The target is a DUF732 domain-containing protein from Mycolicibacter, and its site is a largely helical surface approached by a nanobody.

Target sequence: MAAATPAGAPIGVPVASADSQDDYYLQQLKKYGIPTNDTKAKKEAIEAGKATCSLKAQGMRDYDVWQALQSKYPKVDQKTIATTSAVATLVYCPQYLHL

Starting nanobody: QVQLQESGGGLVMTGGSLRLSCAVSGRTDDVDLFAWFRQAPGKEREFVSGMLRGLGSTYSADSVKDRFTISRDKTKNTVYLQMNSLKPEDTAVYYCAALILRPDGGGLYTFAYIYWGQGTQVTVSS

All structures and outcomes here are computed, not measured. Residues are numbered sequentially along each chain, without an antibody numbering scheme. Every replacement is made in the binder, and each candidate is compared with its parent, the best design so far.

Is Thr110Val in CDR3 likely to strengthen binding?

Prediction: Yes, likely. Threonine has no stable partner, whereas valine rests against target Thr83, although binder Pro103 leaves target Tyr32. Exchanging a hydroxyl for a methyl probably suits close nonpolar packing. This candidate becomes the parent.

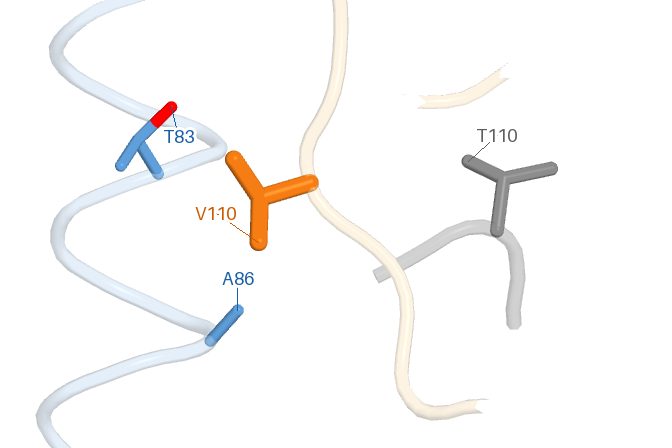
Thr110Val near target Thr83 and Ala86, with the old binder overlaid on the new pose, the old side chain gray, the new one orange and target residues blue. Each close-up shows one of several predicted models, with close polar atoms joined by dashes; only those that persist from model to model count as bonds in the text.

What does Tyr109Leu in CDR3 mean for target engagement?

Prediction: Probably weaker engagement. Tyrosine lies against target Trp66 and Ala82, while leucine finds no lasting contact, perhaps because it lacks the ring's reach and flat face. The parent stays.

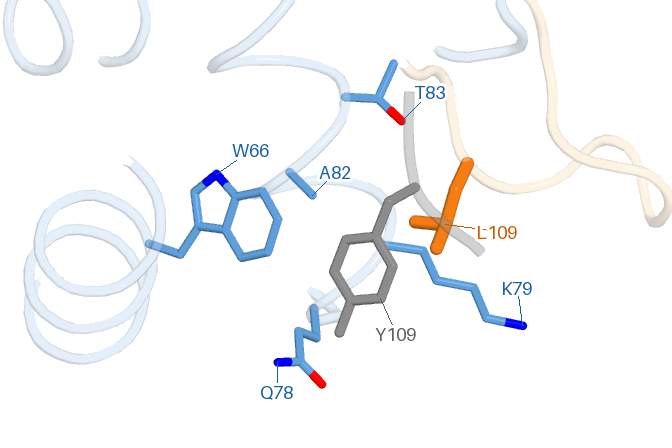
Tyr109Leu with target Trp66, Lys79 and Ala82.

Would Gly54Arg/Ser57Thr/Phe111Lys be a gain or a loss for binding?

Prediction: A gain. In CDR2, Arg54 leans on target Tyr24, which glycine only grazes, and Thr57 newly brushes target Ala16 and Gln21. CDR3 position 111 has no stable contact either way. Backbone hydrogen bonds appear from binder Arg45 to target His98 and binder Val110 to target Thr83, while binder Leu52 and Tyr109 lose some packing. No single replacement can be credited, and all three carry forward.

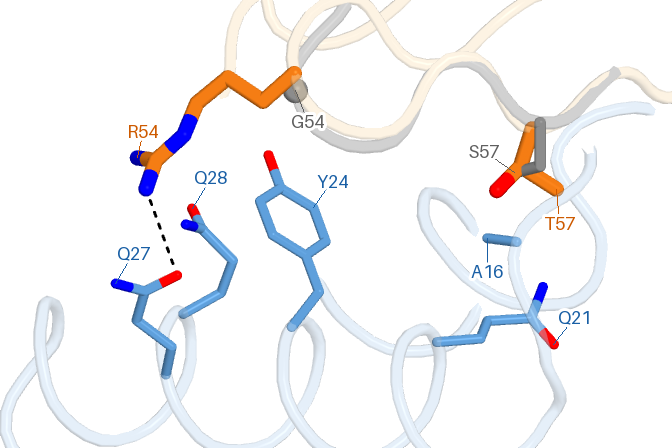
Gly54Arg and Ser57Thr near target Ala16, Gln21 and Tyr24, with the old binder overlaid on the new pose.

Does Tyr109Phe/Val110Tyr improve, impair or maintain binding?

Prediction: Likely impairs. Phe109 firms up a faint contact with target Lys79. Tyr110 reaches target Ala86 but loses valine's backbone hydrogen bond to target Thr83. The pose shifts, and binder Phe37 and Arg45 release target His98. A ring at 110 may be too bulky, though either replacement could be responsible. Neither is kept.

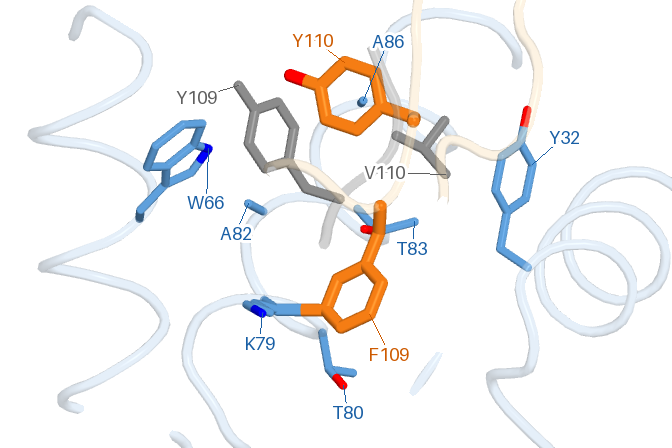
Tyr109Phe/Val110Tyr with target Tyr32, Lys79, Thr83 and Ala86.

Which binds more tightly, Asp32Glu/Leu33Lys/Tyr109Gly or the parent?

Prediction: The parent, by a wide margin. In CDR1, Glu32 adds a hydrogen bond to target Tyr24, but Lys33 loses leucine's contact with target Pro94. Gly109, like the tyrosine before it, only skims the target. The pose moves, separating binder Arg54 from target Tyr24 and breaking binder Tyr59's hydrogen bonds. Placing a charge against nonpolar target Leu90 may contribute.

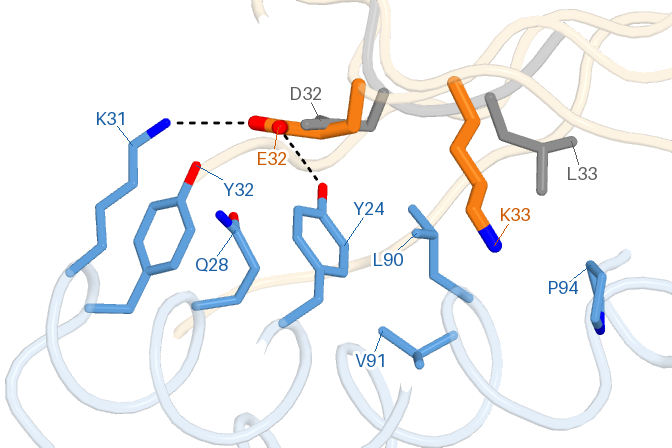
Asp32Glu and Leu33Lys with target Tyr24, Leu90 and Pro94.

Would Tyr59Arg in CDR2 make a stronger or a weaker candidate?

Prediction: Weaker, it seems. Tyrosine covers target Val91 and Pro94 and hydrogen-bonds to target Gln21 and the Val91 backbone. Arginine retains only the Pro94 contact and bonds to the backbone of target Tyr92 instead. Several binder contacts with target His98 also vanish. A rigid ring tipped with a hydroxyl appears to fit better, and Tyr59 stays.

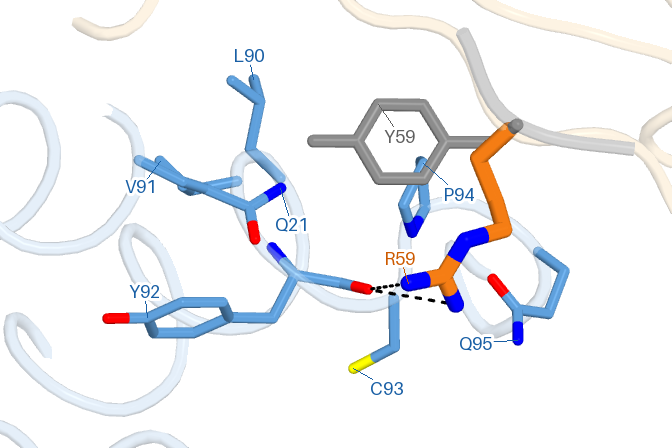
Tyr59Arg with target Gln21, Val91, Tyr92 and Pro94.

Is Pro103Lys in CDR3 likely to strengthen binding?

Prediction: No, probably neutral. Lysine gives up proline's contact with target Tyr32 and brings a like charge near target Lys79. Binder Tyr109 regains target Ala82, which may compensate. The parent stays.

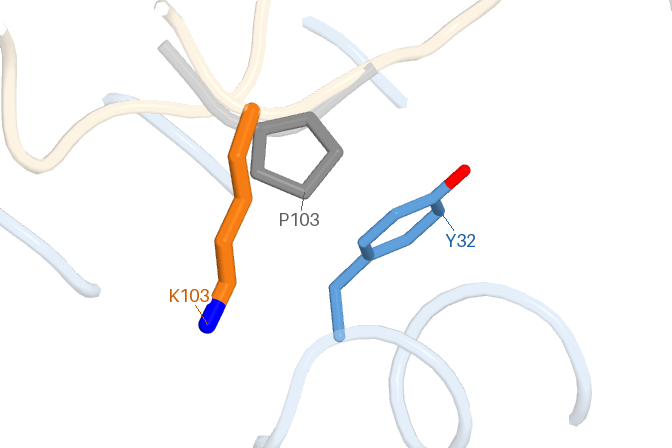
Pro103Lys with target Tyr32.

What does Val110Ala mean for target engagement?

Prediction: Probably weaker engagement. Alanine keeps the contact with target Tyr32 and the backbone hydrogen bond to target Thr83, but no longer nestles against that threonine. Binder Leu33 also loses target Leu90. Valine's branches seem to fill space that alanine leaves empty, and valine is retained.

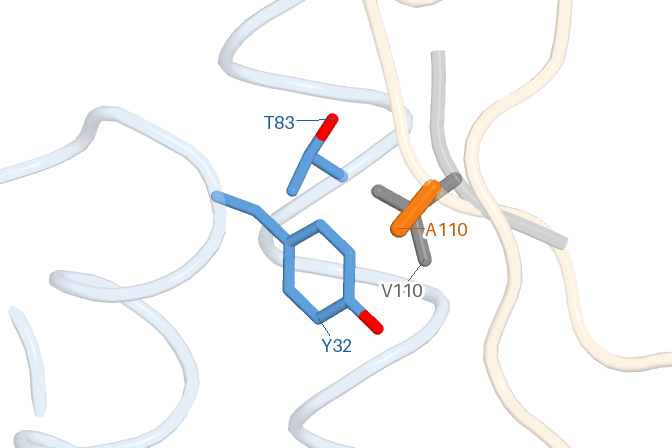
Val110Ala with target Tyr32 and Thr83.

Would Leu99Phe/Ala112Pro in CDR3 be a gain or a loss for binding?

Prediction: A gain. Phe99 keeps leucine's contact with target Leu97 and extends to target His98, while Pro112 settles against Leu97, which alanine only brushes. Binder Tyr109 returns to target Trp66 and Ala82 as binder Pro103 eases off target Tyr32. Broader nonpolar coverage and a stiffer loop could both help. The pair carries forward.

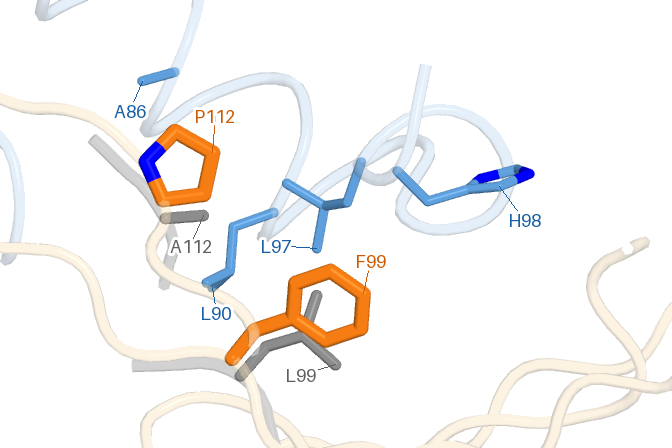
Leu99Phe/Ala112Pro with target Leu90, Leu97 and His98.

Does Leu55Ile in CDR2 improve, impair or maintain binding?

Prediction: Likely maintains. Both isomers sit against target Tyr24 and no other contact changes, suggesting that the branch point matters little. Leucine stays.

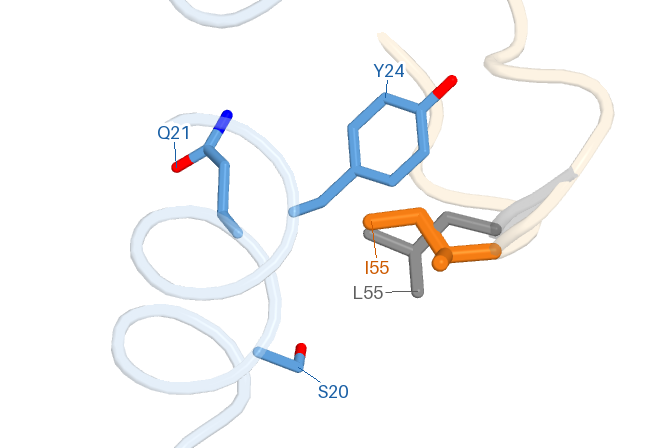
Leu55Ile with target Ser20, Gln21 and Tyr24.

Which binds more tightly, Leu33Gly/Tyr59Phe/Pro112Met or the parent?

Prediction: The parent, by far. Gly33 gives up nearly all of leucine's contact with target Leu90 and Pro94. Phe59 preserves ring packing but loses the hydrogen bonds to target Gln21 and Val91. Met112 touches target Leu90 as well as Leu97, and binder Tyr109 leaves target Trp66. The losses at 33 and 59 are plausible causes, though neither is isolated.

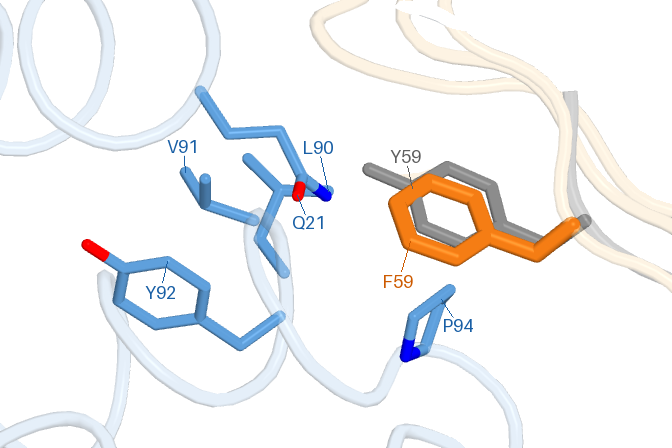
Tyr59Phe with target Gln21, Val91, Tyr92 and Pro94.

Would Asp32Glu/Leu101Phe make a stronger or a weaker candidate?

Prediction: Neither; it seems equivalent. The longer Glu32 adds hydrogen bonds to target Gln28 and Tyr32 and a salt bridge to target Lys31. In CDR3, Phe101 keeps leucine's packing and reaches target Leu97, but loses the backbone hydrogen bond to target Tyr32. The pose shifts and some framework contacts disappear, so gains and losses may cancel. The parent stays.

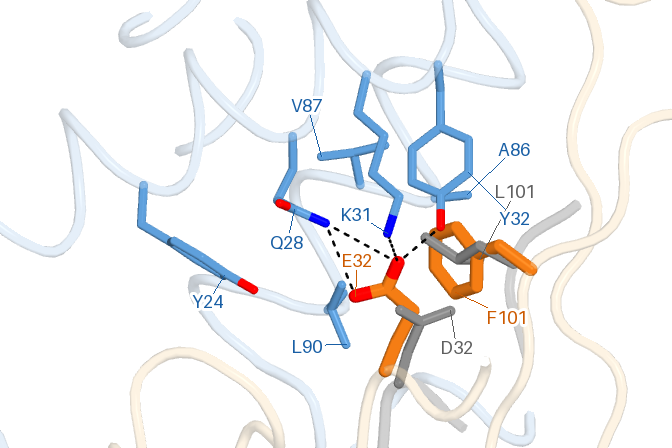
Asp32Glu/Leu101Phe with target Gln28, Lys31, Tyr32 and Leu90.

Is Arg54Lys likely to strengthen binding?

Prediction: No, probably neutral. Either long, positive side chain lies along target Tyr24, and binder Trp116 loses target His98 at no evident cost. Arginine is retained.

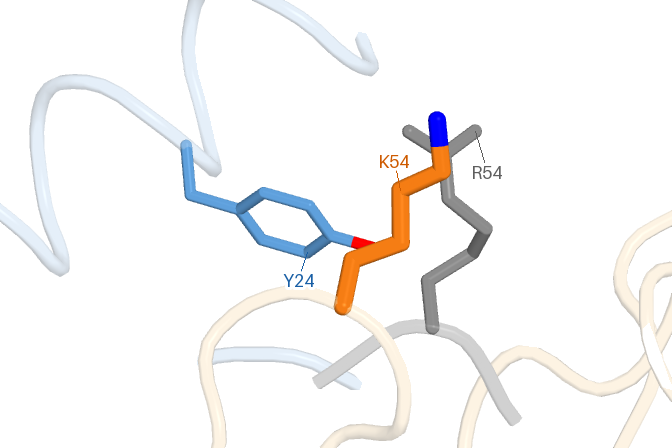
Arg54Lys with target Tyr24.

What does Leu55His mean for target engagement?

Prediction: Probably no change. Histidine still meets target Tyr24 and adds packing and hydrogen bonds with target Ser20, while binder Trp116 loses target His98. The new bonds may merely replace bonds to water. The parent stays.

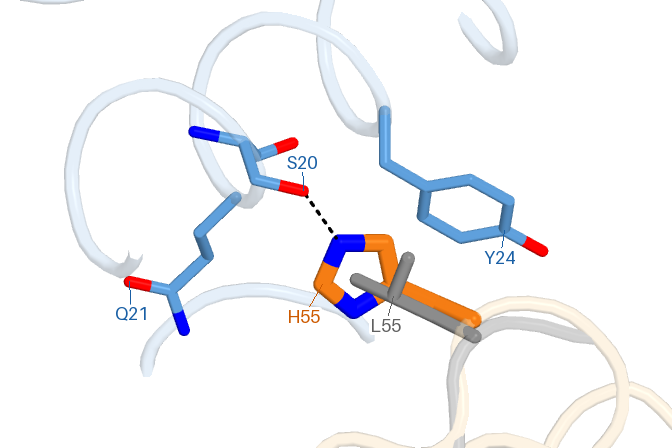
Leu55His with target Ser20, Gln21 and Tyr24.

Would Val110Arg/Ile114Leu in CDR3 be a gain or a loss for binding?

Prediction: A loss. Arg110 abandons valine's hold on target Tyr32 and Thr83, whereas Leu114 meets target His98 as isoleucine does. Binder Pro112 loses target Leu97, and a new salt bridge from binder Asp104 to target Lys79 apparently cannot compensate. The long, charged arginine is the likelier cause, but is not tested alone. Neither replacement is kept.

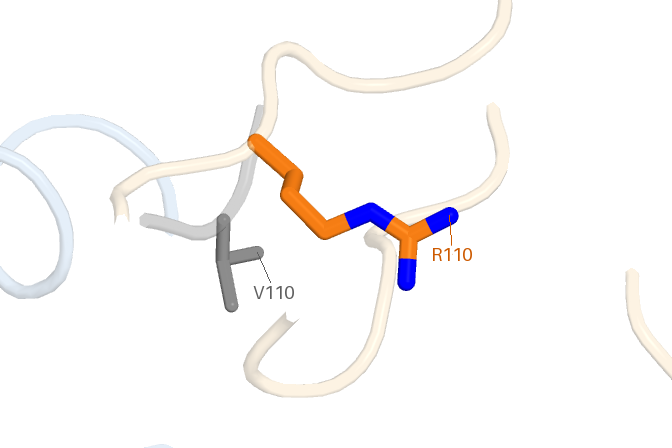
Val110Arg, with the old binder overlaid on the new pose.

Does Asp32Trp/Leu55Met improve, impair or maintain binding?

Prediction: Likely impairs, and severely. Aspartate touches only target Leu90, while tryptophan also spreads over target Gln28, Tyr32 and Val87. Met55 keeps target Tyr24 and adds Ser20. However, binder Leu101 loses target Ala86 and Val87 and its backbone hydrogen bond to target Tyr32, suggesting that the large indole crowds it out. The parent stays.

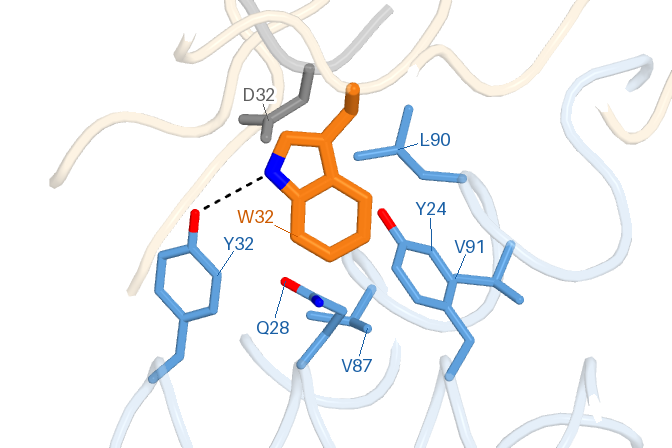
Asp32Trp with target Gln28, Tyr32, Val87 and Leu90.

Which binds more tightly, Pro103Ala or the parent?

Prediction: Neither; they look equivalent. Proline only grazes target Tyr32 in this parent, so alanine, with no stable contact, probably has little to lose. Binder Thr57 settles against target Ala16 without evident benefit. Proline stays.

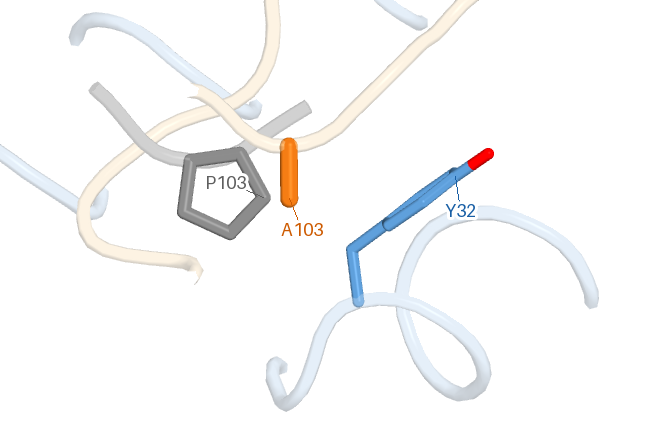
Pro103Ala with target Tyr32.

The best design carries Gly54Arg/Ser57Thr/Leu99Phe/Thr110Val/Phe111Lys/Ala112Pro. It is predicted to engage the target far better than the starting nanobody, and its interface is modelled with confidence.

Final sequence: QVQLQESGGGLVMTGGSLRLSCAVSGRTDDVDLFAWFRQAPGKEREFVSGMLRRLGTTYSADSVKDRFTISRDKTKNTVYLQMNSLKPEDTAVYYCAAFILRPDGGGLYVKPYIYWGQGTQVTVSS

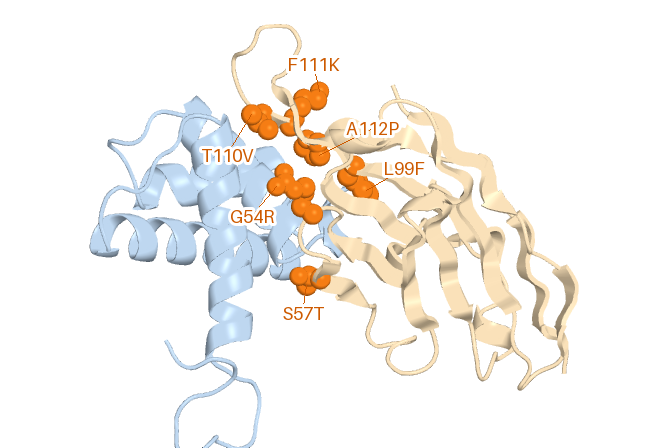
The final complex, with the target pale blue, the binder pale orange and side chains that differ from the start as orange spheres.

The predictions favor closely fitted nonpolar side chains supported by hydrogen bonds. In the binder's CDR3, valine at 110 suits target Tyr32 and Thr83 better than threonine or alanine. Binder Leu101 covers target Tyr32, Ala86, Val87 and Leu90, and tyrosine at 109 is preferred to leucine beside target Trp66 and Ala82. Binder Phe99 and Pro112 are favored as a pair at target Leu97, with the framework helping to hold target His98.

Elsewhere in the binder, the predictions favor tyrosine at 59 for its ring and hydrogen bonds, and probably leucine at 33 against target Leu90 and Pro94. Beside target Tyr24, binder position 54 accepts arginine or lysine, and 55 accepts leucine, isoleucine or histidine. Position 103 is also tolerant.

The predictions argue against arginine at 59. On the less certain evidence of combined replacements, they also disfavor tyrosine or arginine at 110, tryptophan at 32, and glycine or lysine at 33. Extra contacts are not expected to help when they displace those already carrying the interface.